# Shaping a nanobody against a Spirochaetales phosphoesterase

The target is a phosphoesterase from Spirochaetales, possibly a single domain of the full protein. Its binding site combines helices and neighbouring loops, with both hydrophobic and polar side chains.

Target sequence: MKFFVLSDIHGSYEDLKRCKEIIDSEDGDGVIICGDYLNHGPRNAIPAGYNPGDCAGLLNSFKDKIISVRGNCDSEVDQMLLEFPVLESHTRLYVFGNGTGAQSPNKRTCMVFIHHGHLFDRESLLKNNPAGTVFIQGHTHVPLLEVQEGSLFFNPGSISIPKTETGKTFGVIETVQSGVRMQLRNLENKILKELVFHPANR

Starting nanobody: DVQLVESGGGLVQPGGSLRLSCAASESSDIFGISAWYRQGPGEQRELVAVIDDGGHTAYADSVKGRFTISRDNAKNMVYLLMSNLRPEDTAVYYCNRDHHGPWGQGTQVTVSS

Folding the sequences together gives this model.
Amino acid sequence: MKFFVLSDIHGSYEDLKRCKEIIDSEDGDGVIICGDYLNHGPRNAIPAGYNPGDCAGLLNSFKDKIISVRGNCDSEVDQMLLEFPVLESHTRLYVFGNGTGAQSPNKRTCMVFIHHGHLFDRESLLKNNPAGTVFIQGHTHVPLLEVQEGSLFFNPGSISIPKTETGKTFGVIETVQSGVRMQLRNLENKILKELVFHPANR
Amino acid sequence: DVQLVESGGGLVQPGGSLRLSCAASESSDIFGISAWYRQGPGEQRELVAVIDDGGHTAYADSVKGRFTISRDNAKNMVYLLMSNLRPEDTAVYYCNRDHHGPWGQGTQVTVSS
């Protein structure tokens, strides 16, 4: 299974369109979006190519592939324009590793906990979820890929309003034998960071 | 920052029409997406209509086909044309984007026979 991971779009049609070109160039099962779809946000500069109406149109064109959560900039206004749920605080995705041979292709579930990052902190996530969880978030506009206490923490950064020298980024999560491969990529589709994560045995 | 100011409310008969106006002093106040809300007596504020920067619109089911949101970017104006008004449309009407900033005083619409 392969999912693209986007976050903090903030109405940048140009950057979203570039990501869509990459998504279409690769076969994938879906797109995880960690919130902040249309509004630039009152504390951000307006991104180049800001066009929230065309962003909504583009997102709706592939709505059946989107796994989504609410960002801090998202409201009922955004939900009225978007044809997929954008008001849920979090969601869970259960992915199965690719088995080999005649055995079940998936001997081990990986639980992916998806949220924006404004409602849950790392301490509470670690306390309330089992080790071996993959946490995916946005909000900070800062890429993150690290393991802490047996769980993976991933932030794809912002596709439009980066807050580090890394620039505009997105992620990819792909199932492998007994785990997941996590990648951070730039908008030229170059891999900037990669980690293979194996959830702990239950 | 400059708040949006609503006007054009009044007393109308059922089946009548009104045009509400939302004035912004700066284009940044209506840049992107604009919306109309209403709050009836003892009710929660509800989203009524939305318009994006490309003129694409969406409506609550209760007003679809009767209300039309529009914008004039040159005048920094957003409008709500309300037609075939019903007593249940009686409310204070607000323009905003559901930001948690201060709401204006709104404009009262009363539909009474």

Residues are numbered sequentially along each chain, not by an antibody scheme. All structures and binding changes here are computational predictions, not experimental observations.

## CDR1 and CDR2

Q: What does F31I do in the binder's CDR1?

A: Predicted binding is improved, and the substitution is kept. Phenylalanine rests against target I46, whereas isoleucine reaches both I46 and Y50. The smaller, branched side chain may fit this hydrophobic spot more closely than a flat ring.

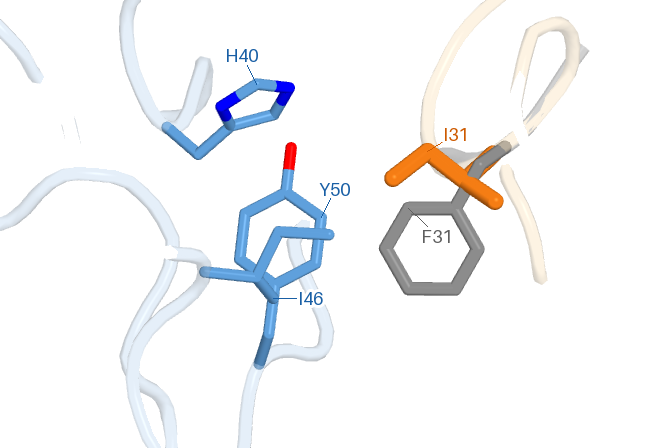
F31I, with the old side chain in gray, the new one in orange and target H40, I46 and Y50 in blue. These views use one predicted model apiece and draw its polar contacts as dashes; the text goes by what most predictions agree on, which may be fewer bonds.

Q: How does V50W in CDR2 fare?

A: It sharply reduces predicted binding and is discarded. Valine nestles against target V77, M80 and L81, a hydrophobic helical patch. With tryptophan the binder cannot be placed reliably, which suggests that the large ring has too little room.

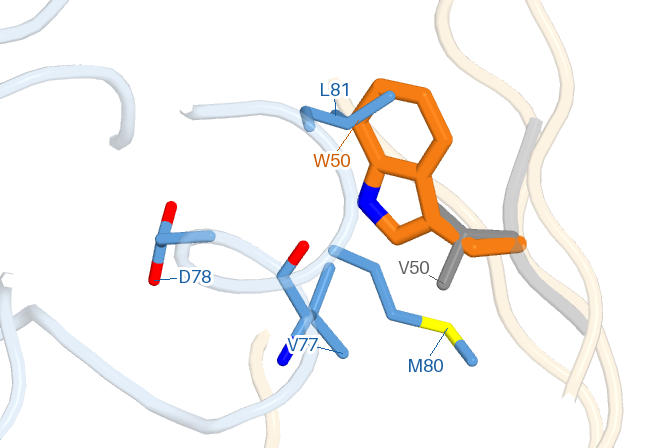
V50W laid onto the earlier design's pose, beside target V77, D78, M80 and L81.

Q: What about D52T, further along CDR2?

A: Predicted binding is improved, so T52 joins the best design so far. Aspartate touches only target G53, while threonine adds L81, and binder H56 now meets G53 too. Trading a charge for a small, neutral side chain with a methyl group plausibly suits the edge of the hydrophobic patch.

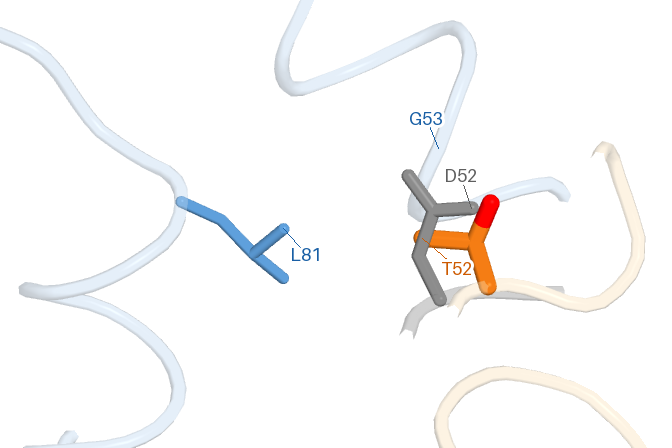
D52T beside target G53 and L81.

Q: Does S28N in CDR1 make a difference?

A: Predicted binding is essentially unchanged, and serine stays. Neither polar side chain makes lasting contact with the target, so there is probably little to gain or lose in the exchange.

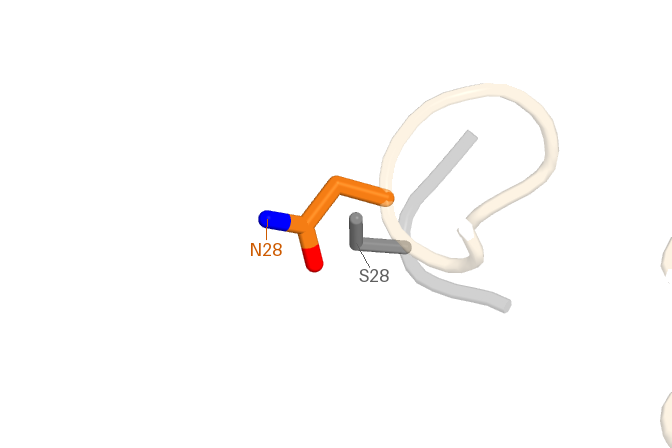
S28N, with no target residue close enough to draw.

## Across the three CDRs

Q: What happens when Y59W in CDR2 is paired with D98K in CDR3?

A: The pair reduces predicted binding and is dropped. Binder position 59 only grazes target M80 with either ring. Binder D98 hydrogen-bonds to target N39 through both backbone and side chain, whereas lysine merely brushes it. Losing those bonds is a likely cause, although neither substitution is tested alone.

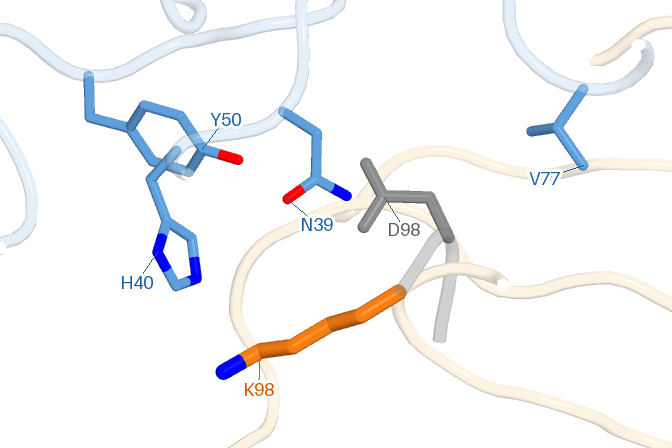
D98K beside target N39, H40, Y50 and V77.

Q: How do G54N and A58K, both in CDR2, fare together?

A: Predicted binding is improved, and both are carried forward. Binder G54 has no stable contact, but asparagine lies against target G53 and hydrogen-bonds to target D54, pairing an amide donor with an acidic partner. Lysine keeps alanine's contact with target M80.

Nearby, binder D53 gains contact with target N51 and recovers interactions seen in the starting design, touching P52 and hydrogen-bonding to the G53 backbone. Binder H56 loses its contact with target G53. The new bond from N54 is an appealing explanation, but this trial cannot divide the credit.

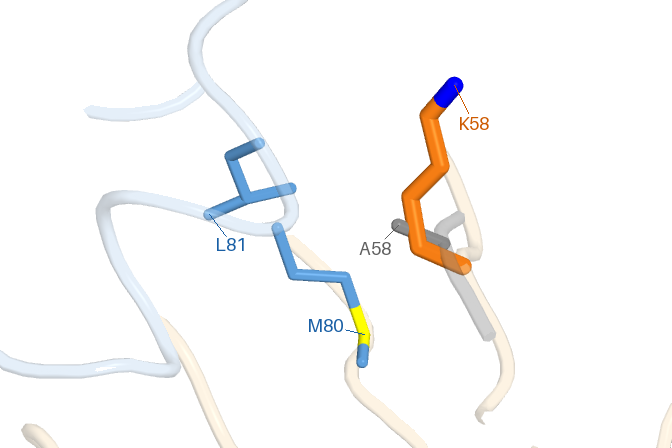
A58K beside target M80 and L81.

Q: What does S28N do in this updated design?

A: Once more, predicted binding is about unchanged, and the substitution is not kept. Even with CDR2 altered, neither serine nor asparagine engages the target consistently.

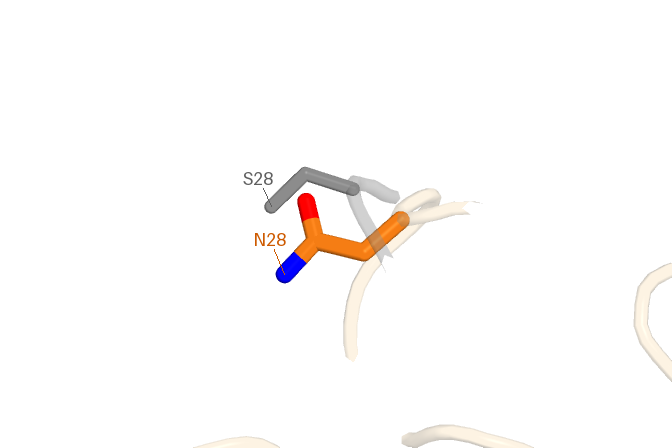
S28N, with no target residue within drawing range.

Q: What follows from I33P in CDR1?

A: Predicted binding is reduced, so isoleucine remains. It sits against target L38, P52 and L81, and proline loses L38. Binder D53 also loses target N51, and a new salt bridge between binder K58 and target E83 does not make up the difference. Proline may be too short for this hydrophobic surface, or may constrain the backbone awkwardly.

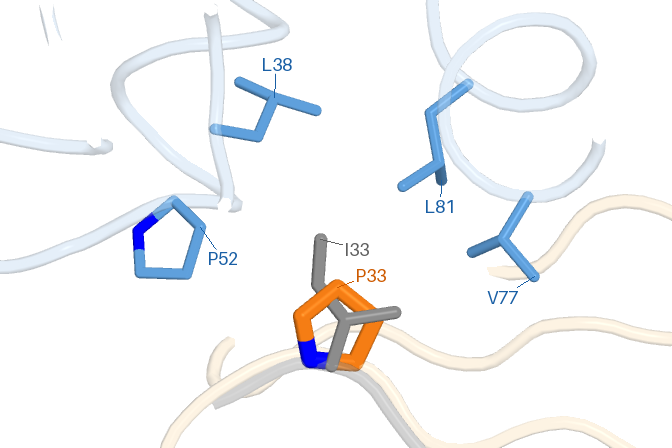
I33P beside target L38, P52, V77 and L81.

## CDR2 and the target helices

Q: What is the effect of N54L on the binder?

A: Predicted binding is greatly reduced, and asparagine is retained. Leucine touches target G53 and D54, but its side chain cannot form the hydrogen bond to D54. Binder D53 also loses target N51. Placing a greasy group beside a carboxylate is probably costly, which supports a role for the amide of N54.

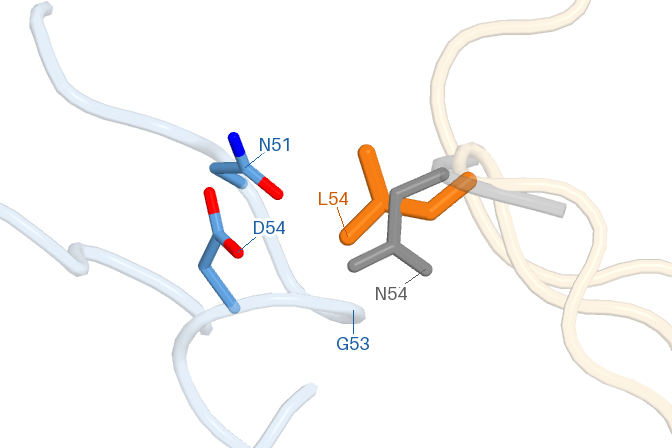
N54L beside target N51, G53 and D54.

Q: How does V50W behave with T52, N54 and K58 now in the binder?

A: Predicted binding is again sharply reduced, and valine stays. Its fit against target V77, M80 and L81 gives way to a complex with no dependable arrangement. The changes nearby apparently open no space for tryptophan.

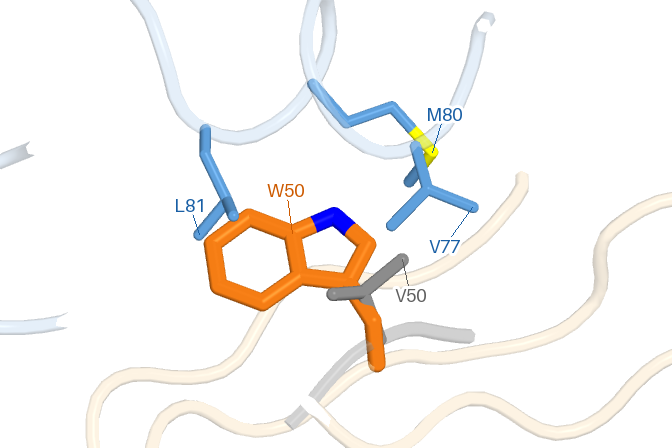
V50W beside target V77, M80 and L81.

Q: And V50L at the same position?

A: This also brings a large reduction in predicted binding and is set aside. Leucine meets target V77, M80 and L81 just as valine does, and binder I33 even gains target V77, so the contacts do not explain the result. Taken with tryptophan, it suggests that the position needs valine's small size or branching pattern.

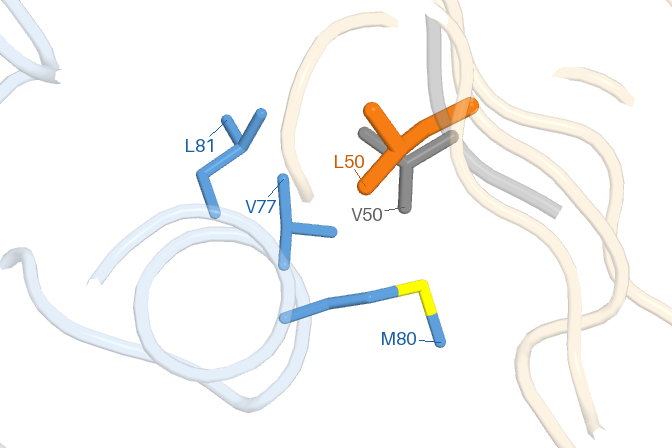
V50L beside target V77, M80 and L81.

Q: Where does H56I leave the design?

A: Predicted binding is roughly unchanged, so the best design so far keeps histidine. That residue has no persistent contact at this stage, and isoleucine only skims target G53 and L81, presumably too lightly to matter.

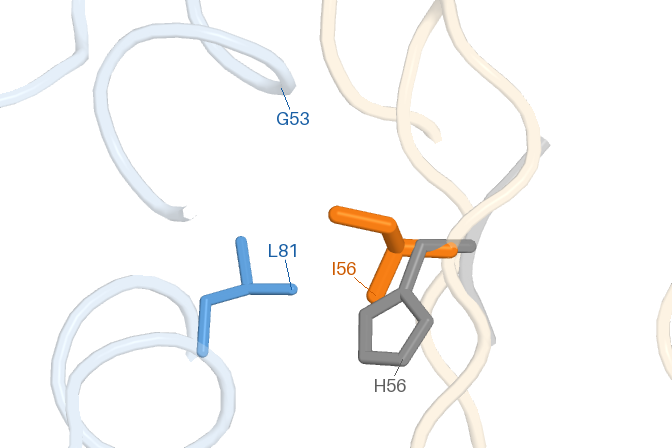
H56I beside target G53 and L81.

Q: What comes of T52V?

A: Predicted binding is reduced, and threonine stays. Valine preserves the contacts with target G53 and L81, and binder N54 adds a hydrogen bond to the target G53 backbone, so the contacts offer no clear reason. Because the two side chains are similar in shape, threonine's hydroxyl may better suit this partly polar edge.

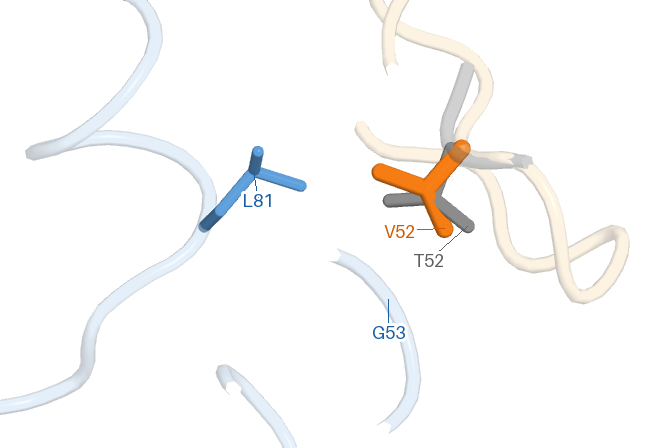
T52V beside target G53 and L81.

## The hydrophobic patch and CDR3

Q: What results from combining I33R in CDR1 with H100M in CDR3?

A: Predicted binding is heavily reduced, and neither is adopted. Beforehand, binder I33 lies against target L38, P52 and L81, and binder H100 against target C73. Afterwards, the nanobody's placement is uncertain. A long, charged arginine among hydrophobic residues is a plausible cause, but methionine may contribute.

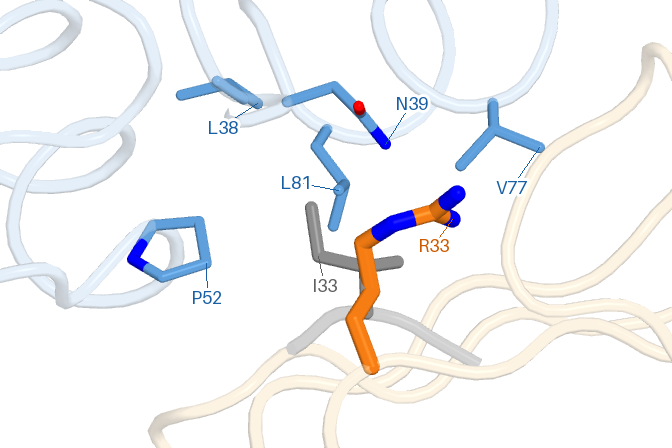
I33R laid onto the earlier design's pose, beside target L38, N39, P52, V77 and L81.

Q: How does the design respond to T52R with Y59S in CDR2?

A: The pair strongly reduces predicted binding and is rejected. Binder T52 normally contacts target G53 and L81, while binder Y59 just brushes target M80. The variant yields no trustworthy bound structure. Arginine may be too bulky and charged for threonine's place, although its effect cannot be separated from the loss of tyrosine.

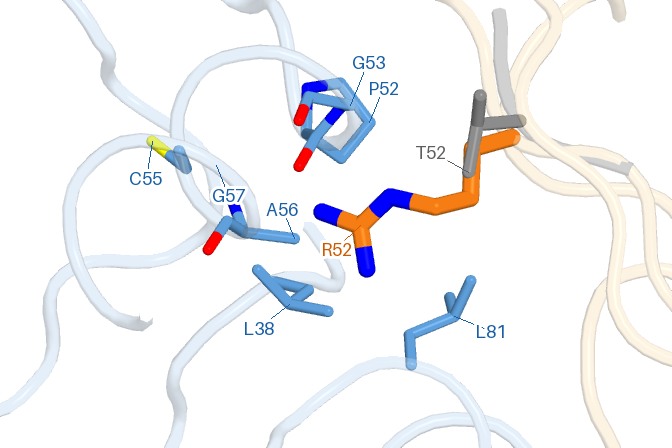
T52R laid onto the earlier design's pose, near target residues including L38, P52, G53 and L81.

Q: What does H100S do in CDR3?

A: It leaves predicted binding practically unchanged, and histidine is retained. Serine gives up the contact with target C73 and forms no lasting replacement, which suggests that this contact contributes little.

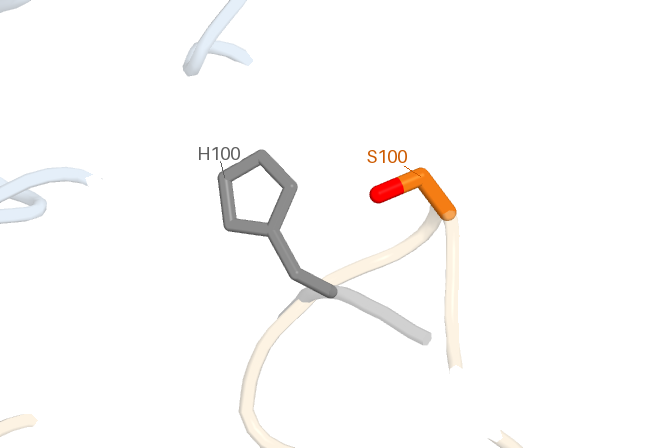
H100S, with the old binder laid onto the new pose and no target residue close enough to draw.

## The whole interface

The overall best design carries F31I, D52T, G54N and A58K. Its predicted binding is greatly improved over the start, and its interface is modelled with confidence.

Final nanobody: DVQLVESGGGLVQPGGSLRLSCAASESSDIIGISAWYRQGPGEQRELVAVITDNGHTKYADSVKGRFTISRDNAKNMVYLLMSNLRPEDTAVYYCNRDHHGPWGQGTQVTVSS

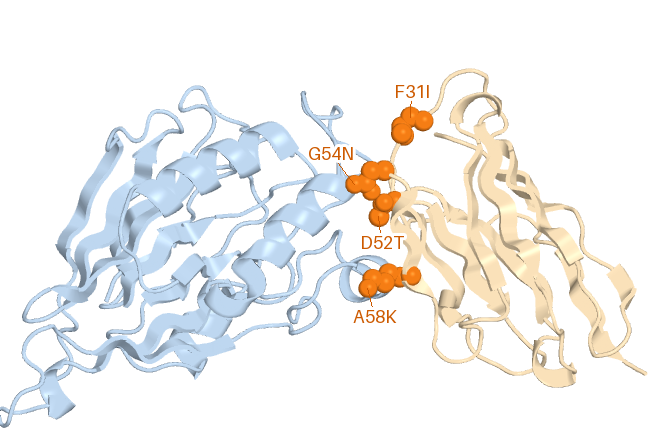
The final complex, with the target in pale blue, the binder in pale orange and side chains that differ from the start as orange spheres.

The predictions favor closely fitting aliphatic side chains on the target's hydrophobic surface. Binder I33 covers target L38, P52 and L81, and binder V50 covers V77, M80 and L81. Framework L47, never varied, lies against target E76, V77 and M80. Isoleucine is also preferred to phenylalanine at binder position 31, although it is not among the final design's main contacts.

Around that surface, the predictions favor polar residues. These include a small, neutral T52 beside target G53 and L81, and hydrogen bonds from binder D53 to the target G53 backbone, binder N54 to target D54, and the binder D98 backbone to target N39. Binder K58 rests on target M80, but its own contribution is unknown. Binder positions 28, 56 and 100 tolerate the single substitutions tried.

For predicted binding, avoid enlarging binder V50, putting proline at 33, or replacing T52 or N54 with a purely hydrophobic side chain. Arginine at 33 or 52 and lysine at 98 also look unfavorable, though that evidence comes only from paired substitutions.